# Shaping a nanobody against a DUF6388 protein

The starting design is a 114-residue nanobody whose CDR loops lie against a largely helical surface of its target, a DUF6388 family protein from *Pantoea eucalypti*. All structures and binding effects described here come from computation, and none has been measured.

Target sequence: MTKKELNYIELGIEEFKKHHPSLVEGLASRAKNEADSLGLGVQEYHEHLILNAYTDKLSKEGIQNILEYHVTKYEKNPVRAREVITEYHKGQADALGMSWEEYKILNRF

Starting nanobody: QVQLVESGGGLVQAEGSLRLSCLVSGDNFETSILGWYRQAPGKQREFVARIRFLGITNYADSVRGRFTISKDNSKKTLYLQMGSLQPEDTAVYYCRLIDGPEYWGQGTQVTVSS

Backbone model:
């Protein structure tokens, strides 16, 4: 994901953290206790644990495409939202070594 | 129980390239922190690169710009693309589920000749 795409997801993460302060604090304690033995920074591991908890919540709510959900939620301009989503999928096609036309057919885009 | 199978090592000349693969069995591949480590003869095992959920990567300074970590979630396979290889990169390379149980397989040998 690009930095621009991650920014949309970060908005959702920050909203999640505001609404779940006890969970965030508990995961901070876990990260403090575990990060060194894993060779990770404490803040890095804490962020990882929060992200996993947030995406698990989204999965349970039936959200399958994380980027599309966040772009749709936070980008007010629908033309720009479609452009961001299209650019993401073109990047995915390139990473998979697919033509854009082949990718569109397989992913019903 | 997680199992890790490294492959793709070999003998290569300096400035050459190799791509390592790691097949990971387990249910948490996509959301886990996955990494590569290496151990040269007579040295301690050292961190090389890691990738975590959403494709966020981190590299040891010695390999930054030369190595690229990636994964294919559908194949549960972790990759290490190694370019501009030097004799100092000679080591056994291991993959690992960093946020999972500690397990070290046999690894895959990379030998870089001058």
């Amino acid at each position: 994901m690009t930095k621009k795409e991650l920014n949309y997801i970060e908005l959702g993460i920050e909203e999640f953290k505001k609404h779940h302060p006890s969970l965030v604090e508990g995961l901070a304690s876990r990260a403090k206790n575990e990060a060194d033995s894993l060779g990770l920074g404490v803040q890095e591991y804490h962020e990882h644990l929060i992200l996993n908890a947030y995406t698990d919540k989204l999965s349970k709510e039936g959200i399958q495409n994380i980027l599309e959900y966040h772009v749709t939620k936070y980008e007010k301009n629908p033309v720009r939202a479609r452009e961001v989503i299209t650019e993401y999928h073109k990047g995915q096609a390139d990473a998979l070594g697919m033509s854009w036309e082949e990718y569109k057919i397989l992913n019903r885009f | 129980q997680v199992q890790l199978v490294e492959s793709g090592g070999g003998l290569v000349q300096a400035e050459g390239s190799l791509r390592l693969s790691c097949l990971v069995s387990g249910d948490n591949f996509e959301t886990s922190i996955l990494g590569w480590y290496r151990q040269a003869p007579g040295k301690q095992r050292e961190f090389v690169a890691r990738i975590r959920f959403l494709g966020i990567t981190n590299y040891a300074d010695s390999v930054r710009g030369r190595f690229t970590i990636s994964k294919d979630n559908s194949k549960k396979t972790l990759y290490l693309q190694m370019g501009s290889l030097q004799p100092e990169d000679t080591a056994v390379y291991y993959c690992r589920l960093i946020d999972g149980p500690e397990y070290w397989g046999q690894g895959t040998q990379v030998t870089v000749s001058s």

Residues are numbered sequentially along each chain, without an antibody numbering scheme. In CDR1, Ile33 rests against the target's Leu40 and His48. In CDR2, Arg50 and Arg52 form salt bridges with the target's Glu44 and Glu47, while Phe53 and Leu54 meet a hydrophobic patch around its Leu51. In CDR3, Ile98 lies against the target's Leu38 and Leu40, and Asp99 hydrogen-bonds to its His48.

Each trial changes the nanobody and is compared with the running best, which at first is the starting design.

## Trial 1: Ile33→His

Ile33, the CDR1 residue touching the target's Leu40 and His48, becomes histidine. The change is predicted to diminish binding. The variant has no reliable pose, so its contacts cannot be read, but a polar ring is plausibly a poor substitute for a branched hydrocarbon beside a leucine. Ile33 stays.

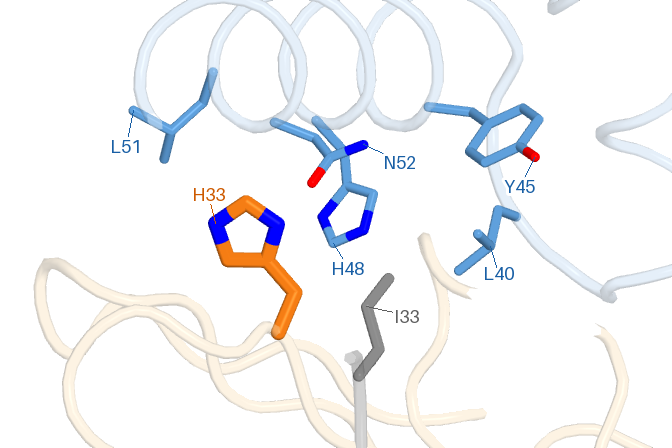
Ile33→His near the target's Leu40, Tyr45 and His48, with the old side chain gray, the new one orange and target residues blue. Dashes in these pictures mark polar contacts in a single prediction; some don't hold up in repeat predictions, and the text doesn't count them.

## Trial 2: Ile33→Thr

The same isoleucine, lying against target Leu40 and His48, now becomes threonine. This variant is predicted to bind worse, and its placement is uncertain. Threonine keeps the β-branch but is shorter and carries a hydroxyl. Together with histidine, it suggests that the site favors a nonpolar side chain of about isoleucine's size. The starting design remains the running best.

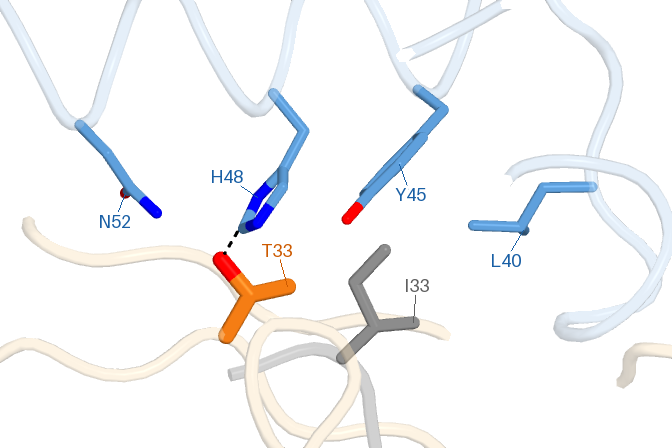
Ile33→Thr beside the target's Leu40, Tyr45, His48 and Asn52.

## Trial 3: Arg52→Ala

Arg52 in CDR2 lies along the target's Glu44 and forms a salt bridge with its Glu47. With alanine there, the nanobody is predicted to bind worse. No dependable pose emerges. A methyl group has neither the reach nor the charge to engage these glutamates, which probably explains the loss, and Arg52 is retained.

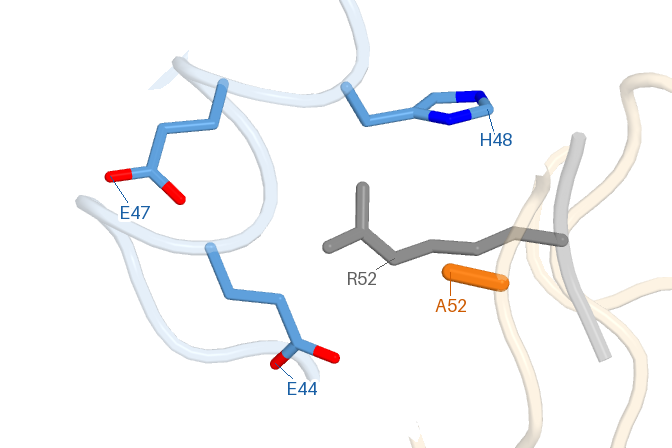
Arg52→Ala with the target's Glu44, Glu47 and His48.

## Trial 4: Ile98→Met

Ile98 in CDR3 nestles against the target's Leu38 and Leu40. Replacing it with methionine is predicted to diminish binding, and the complex cannot be modelled with confidence. Both side chains are hydrophobic, so shape may be what matters: methionine is unbranched and flexible, and may fit the leucines less snugly. The change is dropped.

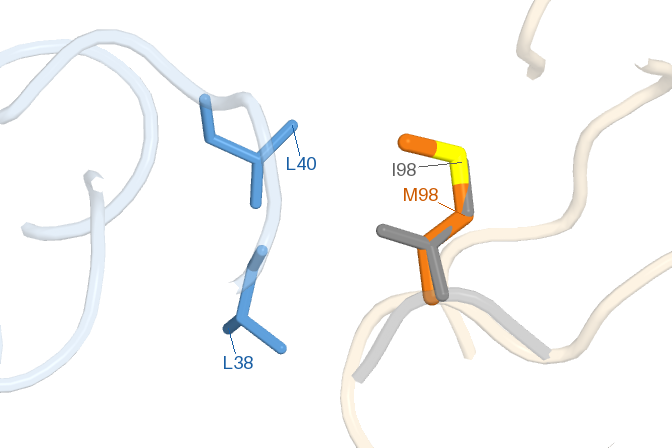
Ile98→Met, laid onto the earlier design's pose, with the target's Leu38 and Leu40.

## Trial 5: Gly100→Lys

Gly100 in CDR3 has no consistent contact with the target. Putting lysine here is predicted to boost binding, and the variant becomes the running best.

Lys100 makes no lasting contact either. The additions are in the nanobody's framework, where Arg19 hydrogen-bonds to the backbone of target Leu96 and Tyr79 leans on that same leucine. Lysine might restrain the loop or complement an acidic surface, but the local contacts do not explain the gain.

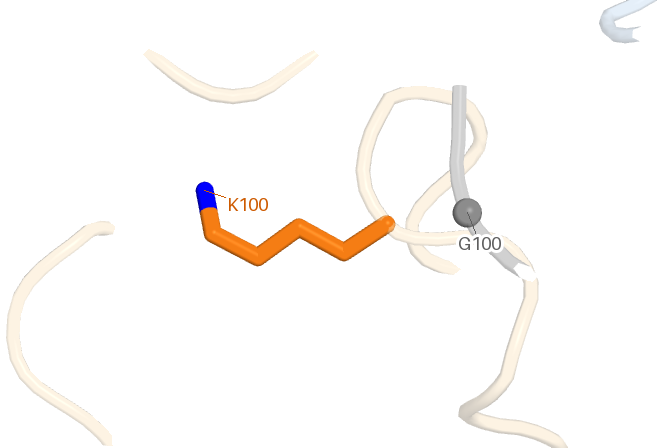
Gly100→Lys, with no target residue close enough to be drawn.

## Trial 6: Leu54→Gly

In the running best, Leu54 of CDR2 touches the target's Met1, Leu6 and Ile9. Glycine removes its side chain altogether. The resulting nanobody is predicted to bind better, so Gly54 is carried forward.

Gly54 only grazes target Leu6, and the pose shifts. The nanobody's Thr31 now reaches target Leu51, and its Phe53 gains target Ile9 while leaving Ile66. The framework contacts with target Leu96 disappear. Removing bulk, or freeing the backbone, may let the neighboring residues settle more favorably. A side chain can make contacts and still be in the way.

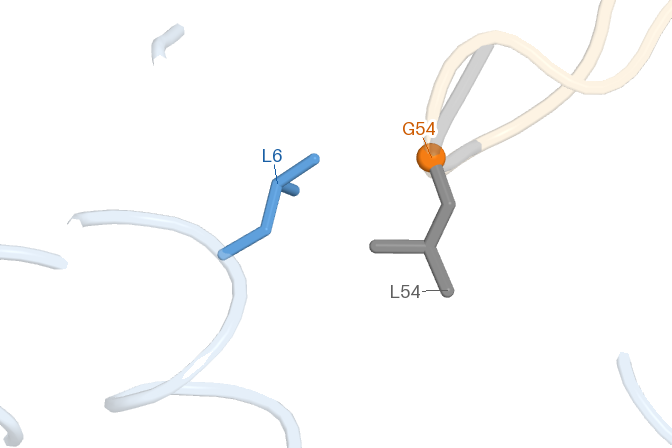
Leu54→Gly near the target's Leu6, with the old binder laid onto the new pose.

## Trial 7: Phe53→Arg

Phe53 in CDR2 now sits among the target's Leu6, Ile9 and Leu51. Arginine in its place is predicted to diminish binding sharply. The variant finds no convincing pose. The likely problem is that a charged group is costly to bury among aliphatic side chains, where the phenyl ring fits naturally. Phe53 is kept.

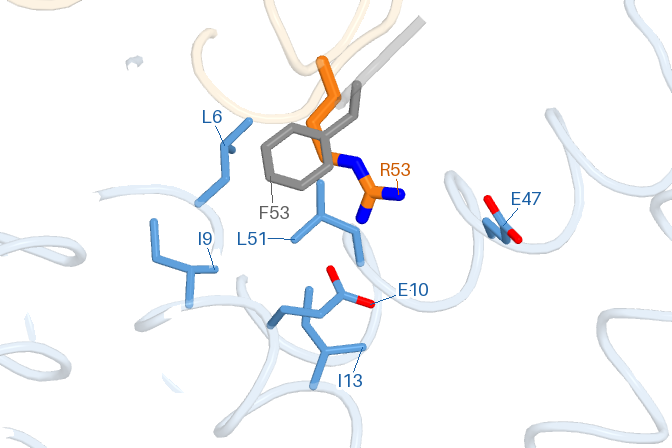
Phe53→Arg among target residues including Leu6, Ile9, Ile13 and Leu51.

## Trial 8: Gly54→Glu

Gly54, which just brushes the target's Leu6, becomes glutamate. The variant is predicted to bind worse. Glu54 makes fuller contact with that leucine, but the nanobody's Thr31 loses target Leu51. Since both leucine and glutamate trail glycine, the position seems to favor having no side chain, and a carboxylate is also an awkward neighbor for a leucine. Gly54 stays.

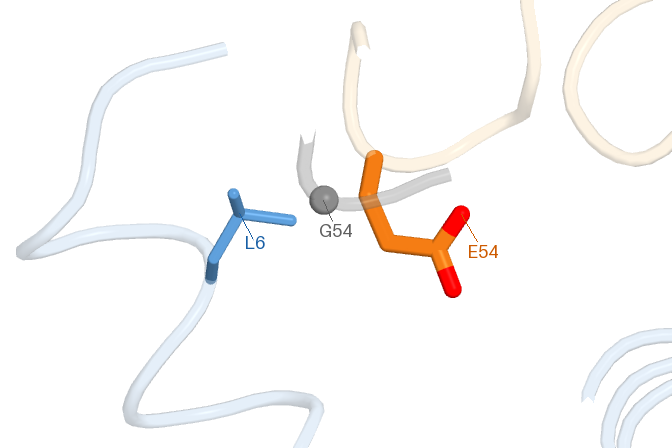
Gly54→Glu next to the target's Leu6.

## Trial 9: Ser32→Glu + Phe53→Leu

Ser32 in CDR1 is in marginal contact with the target's His48, and Phe53 engages its Leu6, Ile9 and Leu51. Changing them to glutamate and leucine, respectively, is predicted to diminish binding greatly, with no trustworthy pose. Leucine may underfill the ring's space, or glutamate may crowd the edge of the interface. The two effects cannot be separated, and neither change is kept.

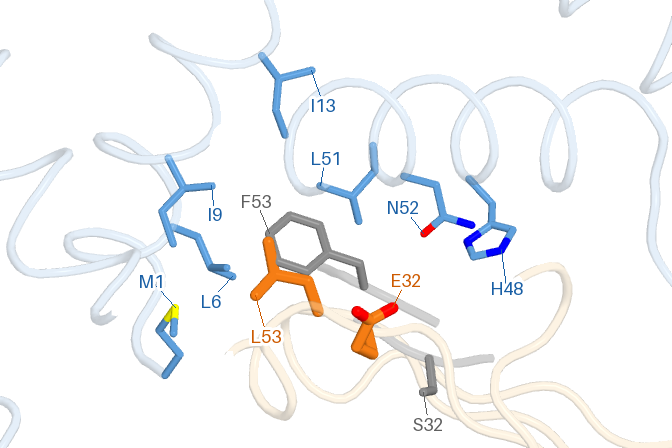
Ser32→Glu + Phe53→Leu with target residues including Leu6, Ile9, His48 and Leu51.

## Trial 10: Glu30→Phe + Thr31→Ile

In CDR1, Glu30 skims the target's Met1 and Thr31 rests on its Leu51. Making them phenylalanine and isoleucine is predicted to boost binding, and both changes join the running best.

Phe30 lies against target Met1 and Ile66. Ile31 keeps target Leu51, adds Thr55 and hydrogen-bonds through its backbone to His48. Elsewhere, the nanobody's Phe53 reaches target Ile13 and its Lys75 meets target Ala95. The pair probably covers a nonpolar surface better than the polar residues did, though neither change can be credited alone.

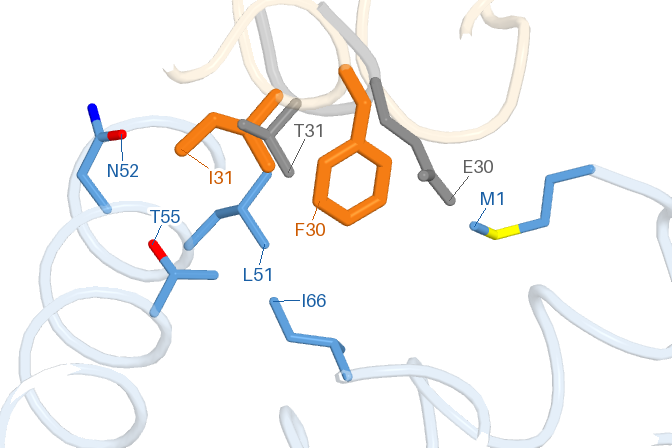
Glu30→Phe + Thr31→Ile with the target's Met1, Leu51, Thr55 and Ile66.

## Trial 11: Ile31→Thr + Arg52→Ser

Ile31, which contacts the target's His48, Leu51 and Thr55, reverts to threonine. Arg52, now salt-bridged to both target Glu44 and Glu47, becomes serine. The double variant is predicted to bind far worse and is set aside.

In the shifted pose, Thr31 holds only target Thr55, and Ser52 hydrogen-bonds to target Glu47. The nanobody's Phe30, Ile98 and Pro101 also lose contacts, while its Leu23 and Asp27 gain some. Lost charge pairing and reduced nonpolar contact may both contribute, so this is no clean test of Ile31.

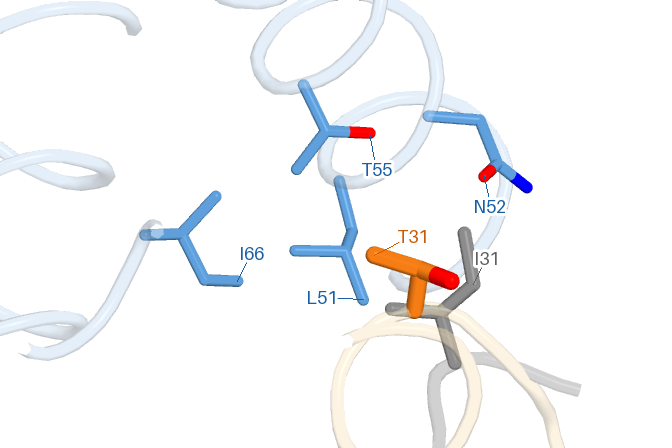
Ile31→Thr, one of this trial's changes, with the target's Leu51, Asn52, Thr55 and Ile66.

## Trial 12: Arg52→Asn + Asp99→Tyr

Arg52 pairs with the target's Glu44 and Glu47, while Asp99 in CDR3 lies against its His48 and hydrogen-bonds to it. Asparagine at 52 and tyrosine at 99 are together predicted to diminish binding severely.

Asn52 of the nanobody has no persistent contact, and Tyr99 only brushes target His48, Asn52, Thr55 and Asp56. The pose moves, bringing new contacts such as nanobody Phe30 with target Tyr88. These apparently cannot replace the lost polar interactions, although each change's share is unknown. The running best is unchanged.

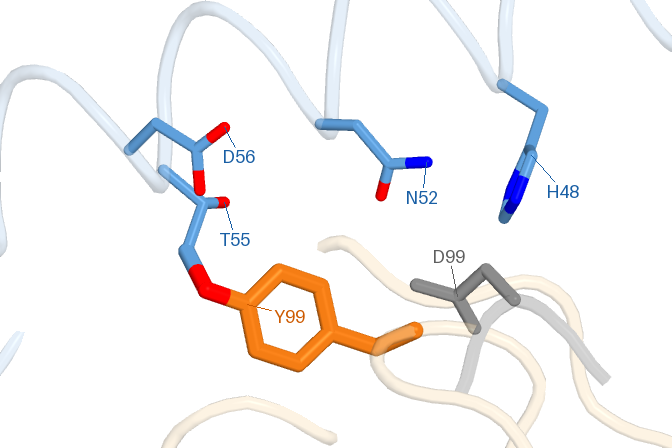
Asp99→Tyr near the target's His48, Asn52, Thr55 and Asp56, with the old binder laid onto the new pose.

## Trial 13: Arg50→Asn

Arg50 in CDR2 hydrogen-bonds to the backbone of target Gly39, lies against Leu40 and forms a salt bridge with Glu44. With asparagine instead, the nanobody is predicted to bind much worse, and its position on the target is unresolved. Arginine offers a long aliphatic stem, hydrogen-bond donors and a positive charge, a combination that a short neutral amide probably cannot match. Arg50 remains.

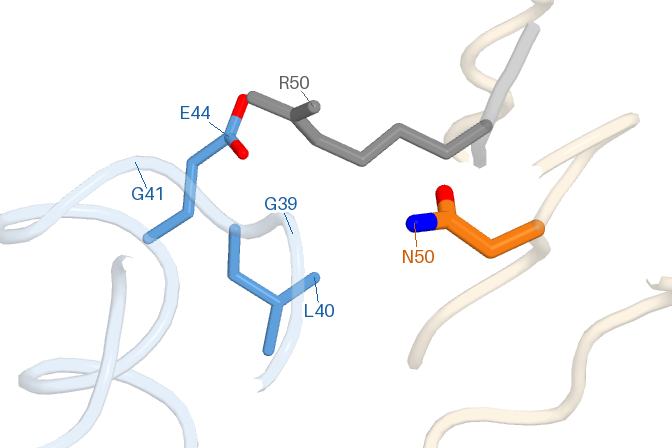
Arg50→Asn with the target's Gly39, Leu40, Gly41 and Glu44.

## Trial 14: Ser32→Ala

Ser32, at the fringe of the target's His48, loses its hydroxyl to become alanine. This is predicted to boost binding, giving a new running best.

Ala32 has the same faint contact, so the differences lie elsewhere. The nanobody's Ile31 gains target Asn52, its Arg96 hydrogen-bonds to the backbone of target Leu38, and its Ile98 contacts that leucine. Meanwhile its Pro101 leaves target Leu38, and its Asp99 keeps only the hydrogen bond to target His48. A small nonpolar residue may help the loops seat themselves, but the explanation is indirect.

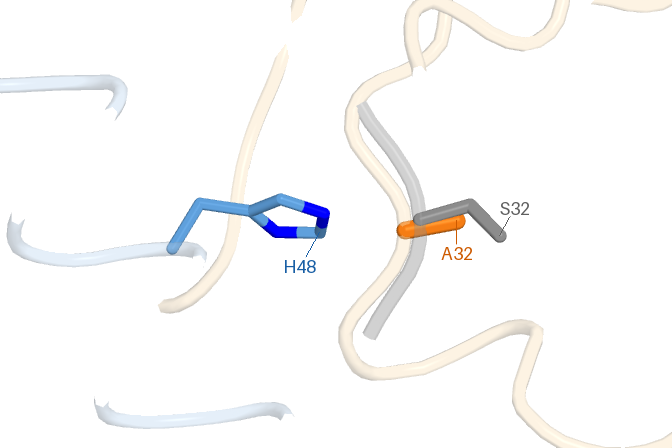
Ser32→Ala beside the target's His48.

## Trial 15: Arg52→Ser + Asp99→Asn

Arg52, the partner of target Glu44 and Glu47, becomes serine, and Asp99, hydrogen-bonded to target His48, becomes asparagine. This nanobody is predicted to bind far worse, and both changes are discarded.

Ser52 scarcely reaches target Glu47. Asn99 lies against target His48 and makes backbone hydrogen bonds with it and with target Asn52. As the pose shifts, the nanobody's Asp27 and Phe30 gain contacts, but its Ile31 loses target His48 and Asn52, and its Ile33 loses target Leu40. The missing arginine is a plausible cause given trial 3, though Asn99 may also contribute.

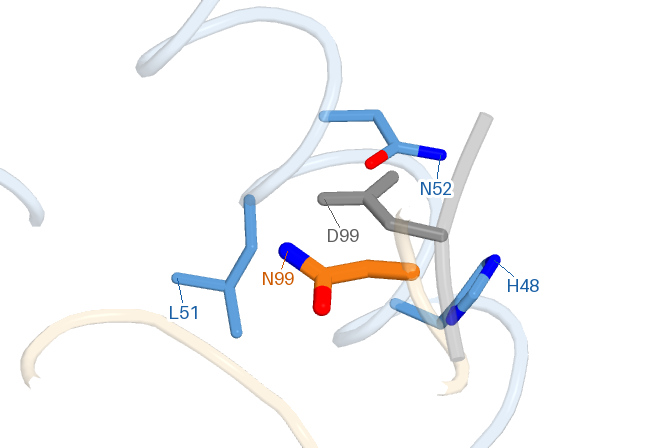
Asp99→Asn with the target's His48, Leu51 and Asn52, the old binder laid onto the new pose.

## Trial 16: Arg52→Tyr

Here Arg52 alone is changed, from a side chain salt-bridged to target Glu44 and Glu47 to a large aromatic one. Tyrosine is predicted to diminish binding substantially. It lies against target Leu40 and Glu44 but cannot form salt bridges, and the nanobody's Arg50 loses its own bridge to that glutamate. Bulk seems unable to stand in for positive charge, in line with the alanine, serine and asparagine variants. Arg52 is kept.

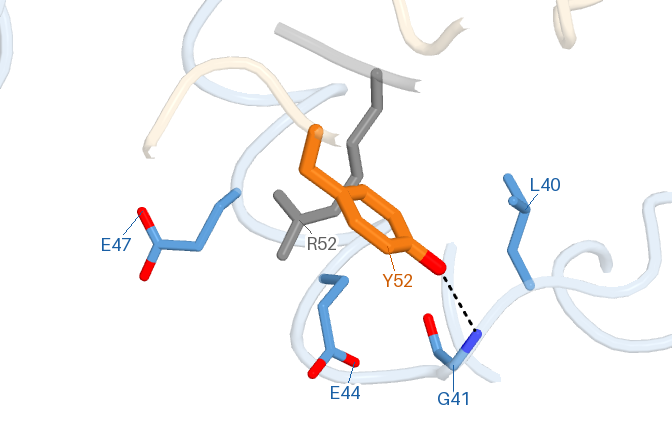
Arg52→Tyr with the target's Leu40, Gly41, Glu44 and Glu47.

## The final design

The overall best is the nanobody from trial 14, carrying Glu30→Phe + Thr31→Ile + Ser32→Ala + Leu54→Gly + Gly100→Lys. It is predicted to bind far better than the starting design, and its interface is modelled with confidence.

Final nanobody: QVQLVESGGGLVQAEGSLRLSCLVSGDNFFIAILGWYRQAPGKQREFVARIRFGGITNYADSVRGRFTISKDNSKKTLYLQMGSLQPEDTAVYYCRLIDKPEYWGQGTQVTVSS

In this model, Lys100 does reach the target, lying against Glu34 and Leu38 and hydrogen-bonding to Ser37. In the framework, Ser74 hydrogen-bonds to target Gln92 and Lys75 touches target Ala95.

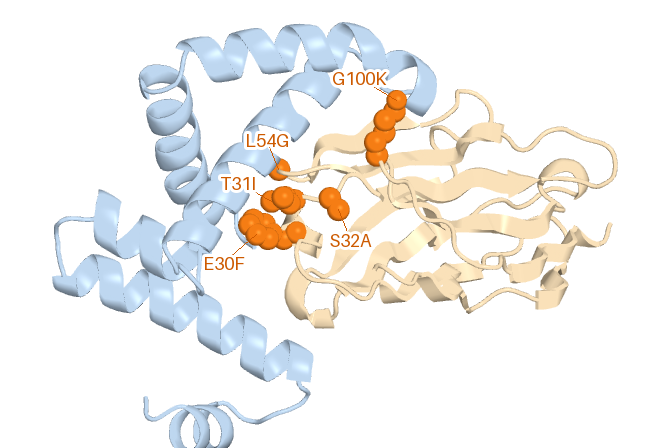
The final complex, with the target pale blue, the binder pale orange and the side chains that differ from the start as orange spheres.

## What this target wants from a binder

The predictions favor long, positively charged side chains facing the target's Glu44 and Glu47, supplied by the nanobody's Arg50 and Arg52. Around them, they favor well-fitted hydrophobic residues: Phe53 against target Leu6, Ile9, Ile13 and Leu51, Ile33 against target Leu40 and His48, and Ile98 against target Leu38 and Leu40. Phe30 and Ile31, favored as a pair, extend this cover to target Met1, Thr55 and Ile66.

Elsewhere on the nanobody, the predictions favor small residues at 32 and 54, namely alanine and glycine, and lysine over glycine at 100. Asp99 provides a hydrogen bond to target His48, though it is never tested alone.

The changes to avoid, on these predictions, are neutral replacements for either arginine, polar residues at 33, a positive charge at 53, methionine at 98 and bulk at 54. Extra contacts do not by themselves make a design better, particularly when they come at the expense of the salt bridges.